# Designing a minibinder against a DUF2283 domain-containing protein

The target is a protein containing DUF2283, a domain of unknown function. Its binding site combines hydrophobic strands, neighboring loops and a helix.

Target sequence: MNMRNLSRSTVLETVTRPYSVIDGKYGRRIAQKVYGDHLVRVAFEEHEDHLLIVTAYPSKPKAVSGGVQMMIKYFKDIDILNIELHEGEFGYSEEIAEGVIFDISQEGEILSIEVLDVAKKFRKPAVERVFEKYVARAPQTMV

The binder is a helical minibinder of 70 residues.

Starting sequence: QKEEEEDKQNALKLYLVAKILLELANGYKMSESLQKKFNELKDAVKSGTPPSPEEMQKKFADFIKELFKQ

Folding the sequences together gives this model.
């Protein structure tokens, strides 16, 4: 999956006409919109005369009968950790801590966890060491 | 069939994620509260009766909130 192939219009549609917005009691708001089999999620800040887009990316919760093995991915170029835990029908998302988002099924199960700004939350050498040890390599844009 | 086995695998999965996240936080001073929340996950996996998915998810969410409370 290539996280950087979002069109400018998709980002604008998501921010201006979202299916849902995660309220930002942690300083940022996150607009999201369903596009077929994936979500587009846009983190933004509201300023007096503009919206500042902090990051925008597609997120693809797996809907597979029989369950999903845990999958941990780190996307270095946008500094996002994704943990896929469960399959199910998407219900809503909740930011449970600053930059930590639970994706919840309609039945209340955690489907996935997205952690933003990983390098700010953790020390870089620890991040690199852990991800070399446990995490599949993120897709490369040049290859 | 083996409903308990599914509950055991769910609990192990969430515990493993918590352990990896705690390793990522290496270099942070672990508070007594964070250690307690982590130990609750560890003990739940080691118990003879696996926690329900709902109970394990609650313990996991509490751990995550504590981990990032800094």
């Amino acid at each position: 999956m290539n996280m950087r192939n979002l069109s400018r219009s998709t980002v604008l549609e998501t921010v201006t006409r979202p299916y849902s917005v995660i309220d930002g009691k942690y300083g940022r708001r996150i607009a999201q919109k369903v596009y077929g089999d994936h979500l587009v999620r846009v983190a933004f800040e509201e300023h007096e005369d503009h919206l500042l887009i902090v990051t925008a990316y597609p997120s693809k919760p797996k809907a597979v009968s029989g369950g999903v093995q845990m999958m941990i991915k780190y996307f270095k170029d946008i500094d996002i950790l994704n943990i896929e835990l469960h399959e199910g029908e998407f219900g809503y998302s909740e930011e449970i801590a600053e930059g930590v988002i639970f994706d919840i099924s309609q039945e209340g199960e955690i489907l996935s966890i997205e952690v933003l700004d990983v390098a700010k939350k953790f020390r870089k050498p620890a991040v690199e060491r852990v991800f070399e040890k446990y995490v599949a390599r993120a897709p490369q844009t040049m290859v | 069939q083996k409903e308990e086995e599914e509950d055991k695998q769910n609990a192990l999965k969430l515990y493993l994620v918590a352990k990896i996240l705690l390793e990522l936080a290496n270099g942070y001073k672990m508070s007594e509260s964070l250690q307690k929340k982590f130990n609750e996950l560890k003990d739940a996996v080691k118990s003879g009766t696996p926690p329900s998915p709902e109970e394990m998810q609650k313990k996991f969410a509490d751990f995550i909130k504590e981990l990032f409370k800094q």

All structures and effects described here are computed, and none rests on a binding measurement.

In the starting model, the binder's helix 1 runs from target M70, I83 and L85 toward F122, V130 and Y134. Its helix 3 lies across target I96, V100, F102 and I110. Each candidate is made from the baseline, the best design so far, and compared with it. Mutations always refer to the binder.

## 1. K58A

The predicted binding call for K58A is no change. Neither lysine nor alanine at this helix 3 position keeps a stable contact with the target, so shortening the side chain probably removes little of use. Binder E23 gains a salt bridge to target K133, without an overall benefit. The starting design remains the baseline.

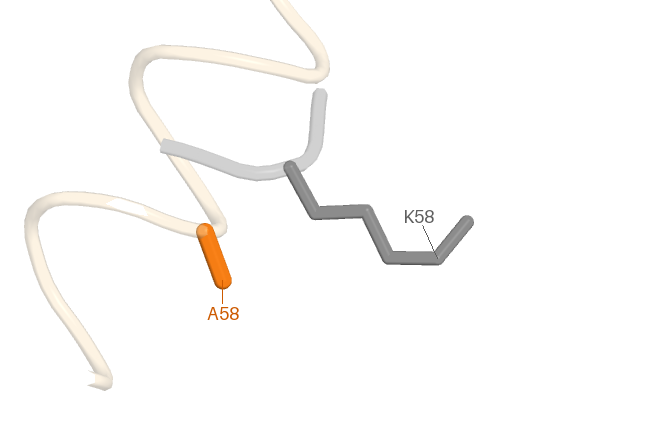
K58A, with the old side chain in gray and the new in orange; target residues, blue in these close-ups, are too distant to appear here. These views use one predicted model apiece and draw its polar contacts as dashes; some don't hold up in repeat predictions, and the text doesn't count them.

## 2. Y28E

Consider Y28E, which tends to leave predicted binding alone. The loop tyrosine rests against target F122 and hydrogen-bonds to the backbone of K121, whereas glutamate has no lasting partner. Binder A61 and K65 also lose contacts, while the salt bridge from binder E23 to target K133 appears again. The tyrosine seems dispensable, but the baseline keeps it.

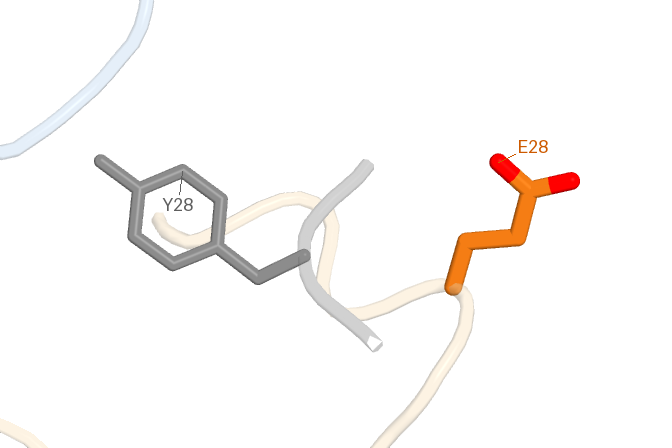
Y28E, with the old binder superimposed on the new pose and no target residue near enough to draw.

## 3. L24R

The bottom line on L24R is much poorer predicted binding. In helix 1, leucine meets the nonpolar target residues F122, V130 and F131. Arginine loses F122 and reaches Y134, to which it hydrogen-bonds. The pose shifts, and binder E23 loses its own bond to that tyrosine. A new hydrogen bond is probably poor compensation for placing a charge in a hydrophobic patch. L24 stays.

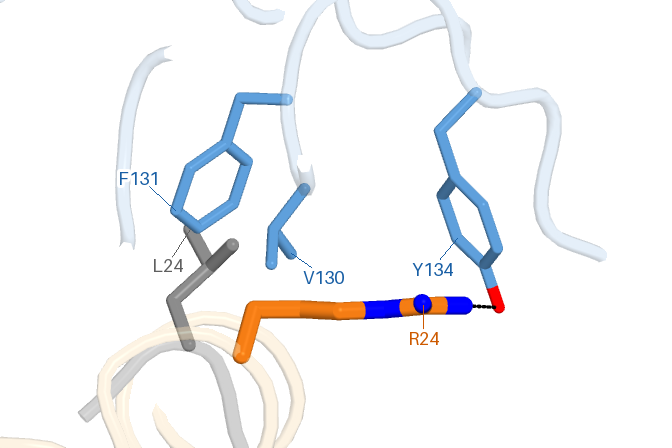
L24R near target V130, F131 and Y134, with the old binder superimposed on the new pose.

## 4. F60W

For F60W, the predicted call is sharply reduced binding. The phenylalanine in helix 3 lies against target I110 and I113. With tryptophan, the binder cannot be placed reliably, so its new contacts are unknown. One plausible reading is that the fused indole ring is too broad for this space. F60 is retained.

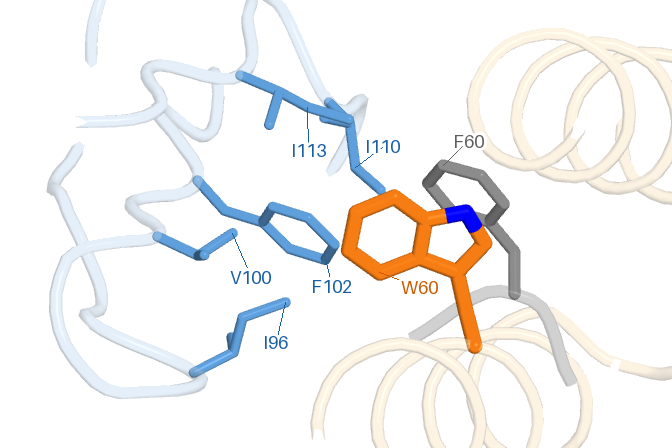
F60W among target I96, V100, F102, I110 and I113.

## 5. L21F

Set against the baseline, L21F is predicted to be the superior binder. Leucine in helix 1 contacts target I83, and phenylalanine keeps that contact while extending to V115. The larger ring probably covers the hydrophobic strand surface more fully. Binder E23 also pairs with target K133, although binder V17, L24 and A61 each give up some packing. This candidate becomes the baseline.

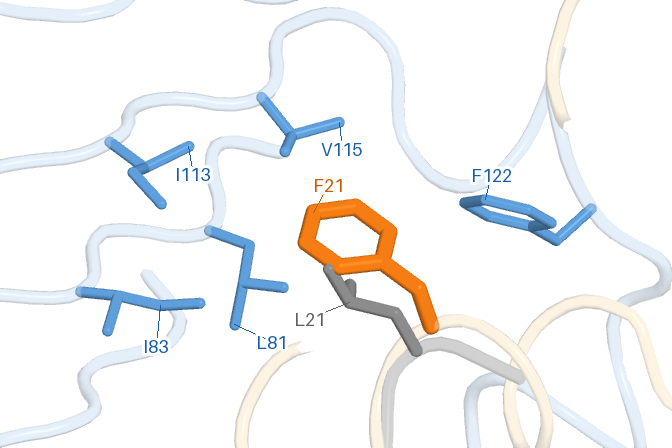
L21F with target L81, I83, I113, V115 and F122.

## 6. A25L

A25L is likely a wash for predicted binding. Alanine in helix 1 already touches target F122, and leucine finds no further partner, though binder L67 now meets the same ring. There appears to be room for the extra bulk but little reward for it. The baseline keeps alanine.

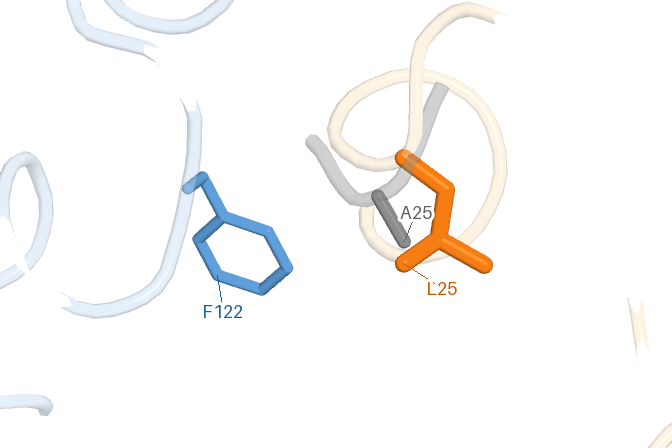
A25L beside target F122.

## 7. N26D

The computed binding call for N26D is no change. The loop asparagine only grazes target A126 and R129, while aspartate forms a salt bridge with R129. The charges are complementary, but an ion pair at the rim of an interface competes with water and may yield little net benefit. The mutation is not carried forward.

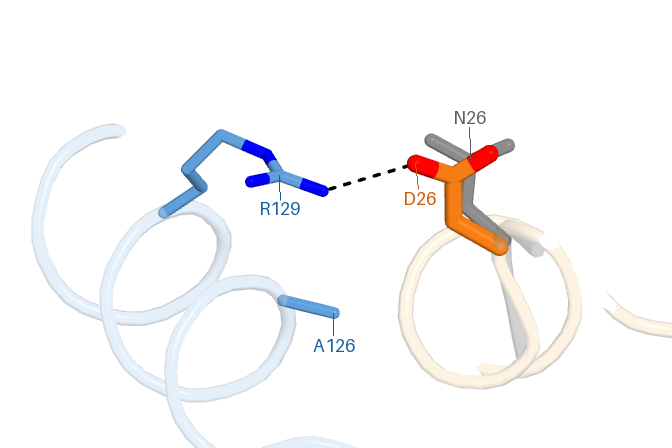
N26D near target A126 and R129.

## 8. F60Y

Consider F60Y, which leaves predicted binding much as it is. Tyrosine preserves the contacts that phenylalanine makes in this baseline with target F102, I110 and I113. Elsewhere, helix 1 gains packing against target H86 and I110, while binder Q57 loses its hydrogen bond to the I110 backbone. The site seems to accept an added hydroxyl more readily than tryptophan's second ring. F60 stays.

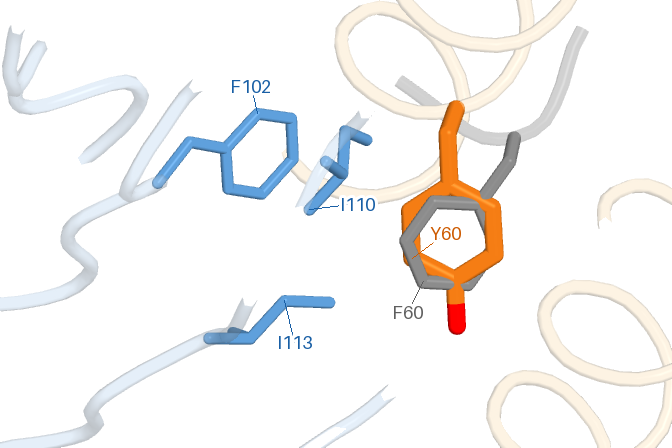
F60Y against target F102, I110 and I113.

## 9. V17A and K65Y

The bottom line on V17A with K65Y is poorer predicted binding. In helix 1, valine contacts target I83, whereas alanine merely brushes M70 and I113. In helix 3, lysine lies along target I96, and tyrosine finds no consistent partner. Binder F21 gains target I113, but binder F60 loses I110. Both mutations remove nonpolar contact, so either could be responsible, and neither is kept.

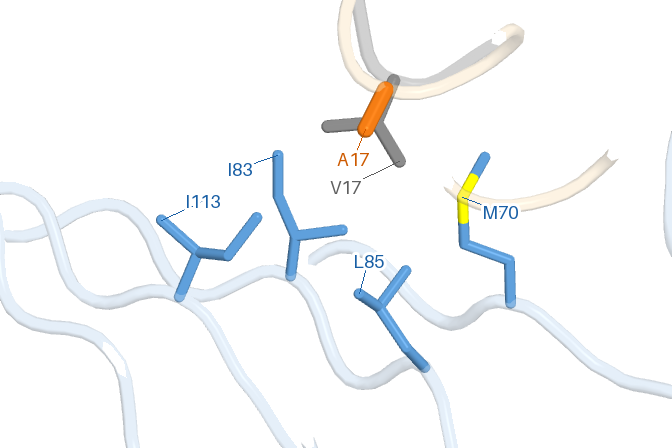
V17A near target M70, I83, L85 and I113.

## 10. F68L

The predicted call for F68L is essentially unaltered binding. Near the end of helix 3, phenylalanine spans target A97, V100, K121 and F122, of which leucine retains only F122. Binder L14, V17 and F21 gain packing, while N10, Q57 and F60 lose interactions. This redistribution may offset the smaller side chain. The baseline is unchanged.

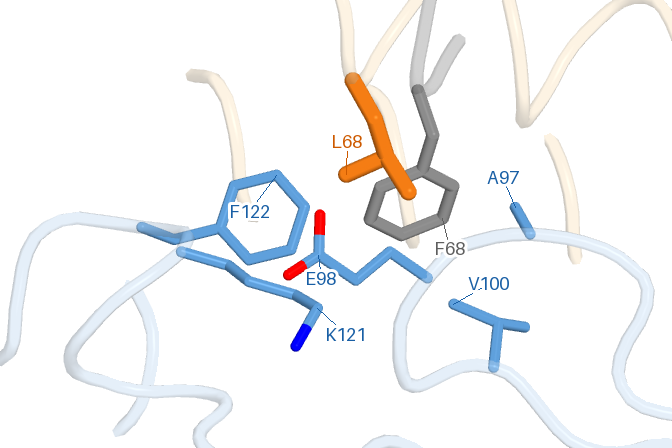
F68L with target A97, E98, V100, K121 and F122.

## 11. L14P and K65L

Compared with the baseline, the candidate carrying L14P and K65L is far inferior in predicted binding. Binder L14 has only a glancing contact with target L85, and proline has no stable one. Leucine at 65 keeps just a trace of the lysine's contact with target I96. Proline lacks a backbone NH and may disrupt helix 1, but the two effects cannot be separated. Both mutations are dropped.

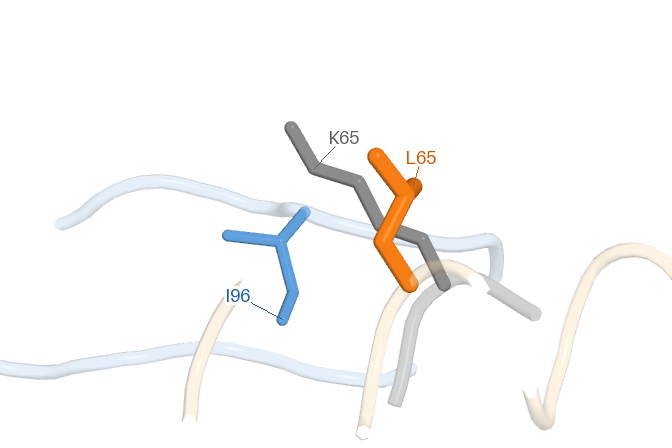
K65L beside target I96.

## 12. F21W and F60Y

F21W with F60Y is likely a major setback for predicted binding. In the baseline, F21 covers target I83 and V115, and F60 meets F102, I110 and I113. The double mutant yields no trustworthy placement. Because F60Y alone is neutral on this baseline, suspicion falls on W21, which may overfill the site by itself or together with the tyrosine. Both phenylalanines stay.

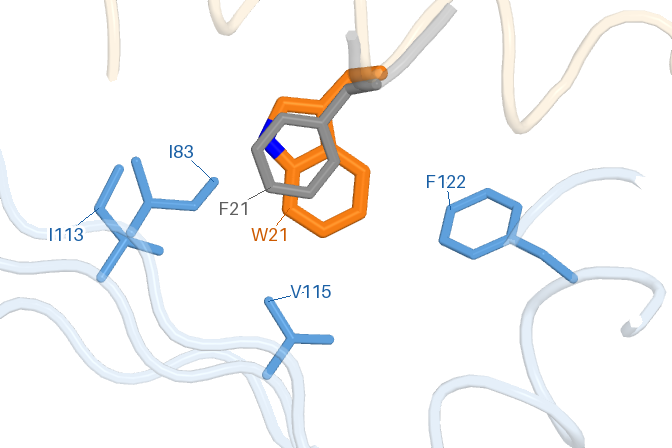
F21W among target I83, I113, V115 and F122.

## 13. P53M and K65R

The predicted binding call for P53M with K65R is a gain. Both lie in helix 3. Proline has no persistent target contact, whereas methionine rests against target E109. Arginine trades the lysine's contact with target I96 for a salt bridge with E94, a natural partner for its guanidinium group. Binder F60 loses target I110. Either new interaction could account for the improvement, and the pair enters the baseline together.

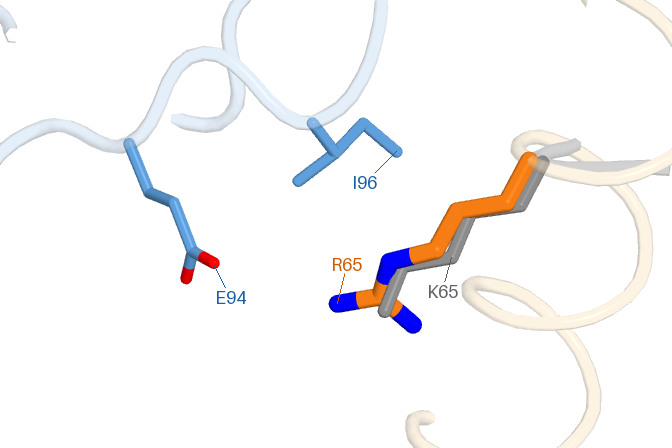
K65R with target E94 and I96.

## 14. F21V and E23K

Consider F21V with E23K, a combination that greatly worsens predicted binding. Baseline F21 covers target I83 and V115, while E23 forms a salt bridge with target K133 and both hydrogen-bonds to and leans on Y134. The candidate has no dependable pose. Valine may leave a hydrophobic gap, and lysine may repel K133, but their shares of the loss are unknown. Neither is adopted.

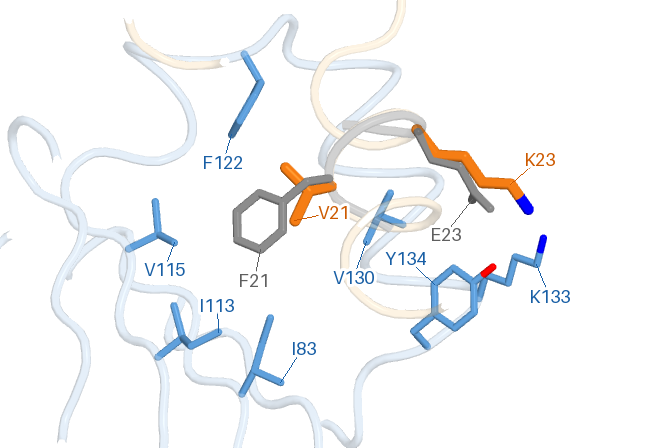
F21V and E23K superimposed on the earlier design's pose, near target I83, V115, K133 and Y134.

## 15. F68P

The bottom line on F68P is a large loss of predicted binding. Proline holds none of the phenylalanine's contacts with target A97, V100, K121 and F122, although binder Q70 now reaches K121. Since leucine is tolerated here, losing the aromatic ring is an insufficient explanation. Proline probably costs the remaining hydrophobic contact and may also distort the end of helix 3. F68 stays.

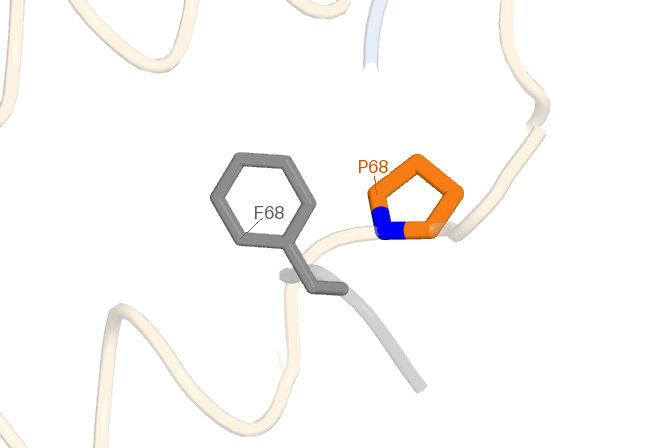
F68P, with the old binder superimposed on the new pose and no target residue within drawing range.

## 16. L67F and F68M

For L67F with F68M, the predicted call is no appreciable effect on binding. Methionine at 68 preserves contact with target A97, V100 and K121 but loses F122. Phenylalanine at 67 picks up F122, where leucine has no regular contact. The two helix 3 neighbors thus appear to share the work of F68, while binder F21 loses target I83. The baseline stands.

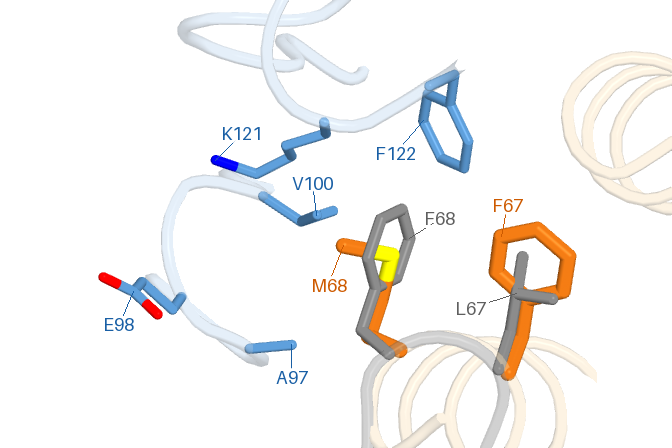
L67F and F68M near target A97, E98, V100, K121 and F122.

## 17. Q9D and E23D

Set against the baseline, the candidate with Q9D and E23D is indistinguishable in predicted binding. In helix 1, Q9 has no firm partner, and aspartate only skims target H86. The shorter acid at 23 keeps the salt bridge to target K133 and the hydrogen bond to Y134, but no longer lies against the tyrosine. Binder V17 regains target M70. The carboxylate may matter more than side-chain length. Neither mutation is kept.

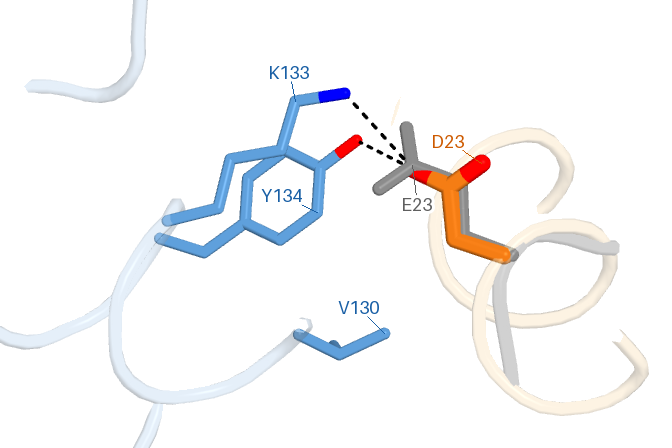
E23D with target V130, K133 and Y134.

## 18. L16V

L16V is likely a wash in the binding prediction. Leucine at this helix 1 position makes no sustained target contact, while valine touches target M70. The contacts do not explain why this brings no benefit. The baseline retains leucine.

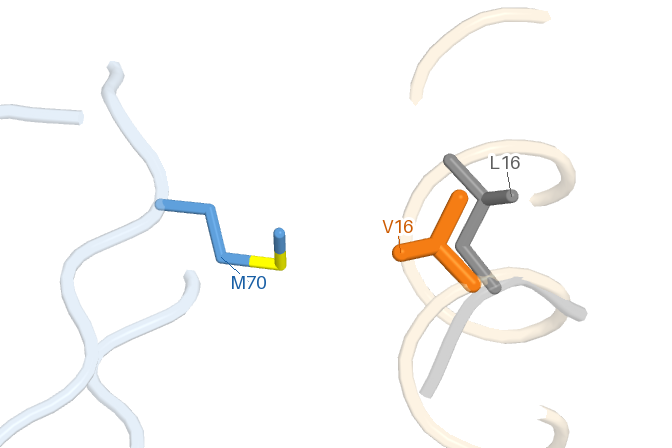
L16V beside target M70.

## 19. L24R

The predicted binding call for L24R on the present baseline is a large loss. Leucine now nestles against target F122, V127 and V130, and with arginine no reliable complex emerges. As in candidate 3, burying a charge is the probable difficulty, and nearby target R123 and R129 could add repulsion. L24 is retained.

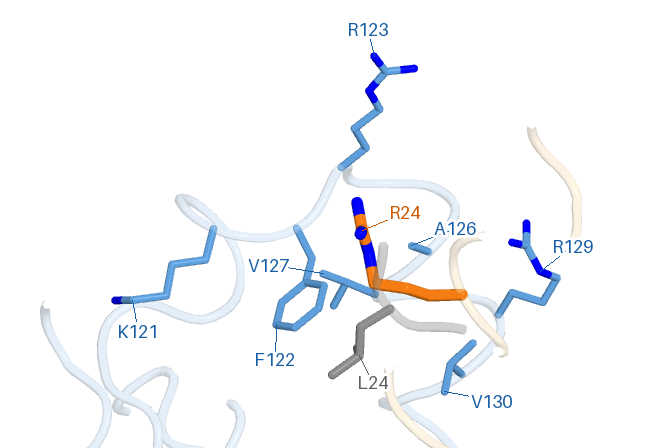
L24R near target F122, R123, V127, R129 and V130.

## The resulting design

The best design overall is candidate 13, which carries L21F, P53M and K65R. Its predicted binding is far better than that of the starting design, and its interface is modelled with confidence.

Final sequence: QKEEEEDKQNALKLYLVAKIFLELANGYKMSESLQKKFNELKDAVKSGTPPSMEEMQKKFADFIRELFKQ

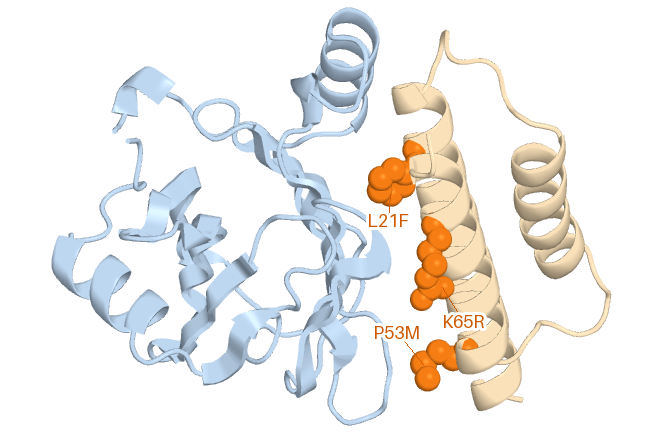
The final complex, with the target in pale blue, the binder in pale orange and the side chains that differ from the start as orange spheres.

## What the target wants from a binder

The predictions favor a hydrophobic center with closely matched side-chain sizes. Binder position 21 does best with phenylalanine over target I83 and V115. Position 24 favors leucine against target F122, V127 and V130. Position 60 accepts phenylalanine or tyrosine against target F102 and I113. Position 68 is more permissive, taking phenylalanine, leucine or, alongside F67, methionine. Binder V17 and I64 extend this surface to target I83 and I96.

Around that center, the favored design places an acid at 23 toward target K133 and Y134. It has methionine at 53 against target E109 and arginine at 65 toward E94, which are supported only as a pair. Binder N10, K13 and Q57 supply hydrogen bonds to target H86 and the loop backbones, though their side chains are untested. The substitutions at binder 16, 25, 26, 28 and 58 make little predicted difference, even where they add a contact.

The predictions argue most clearly against arginine at 24, tryptophan at 60 and proline at 68. Evidence from double mutants also advises caution with tryptophan or valine at 21, lysine at 23, proline at 14, alanine at 17, and tyrosine or leucine at 65.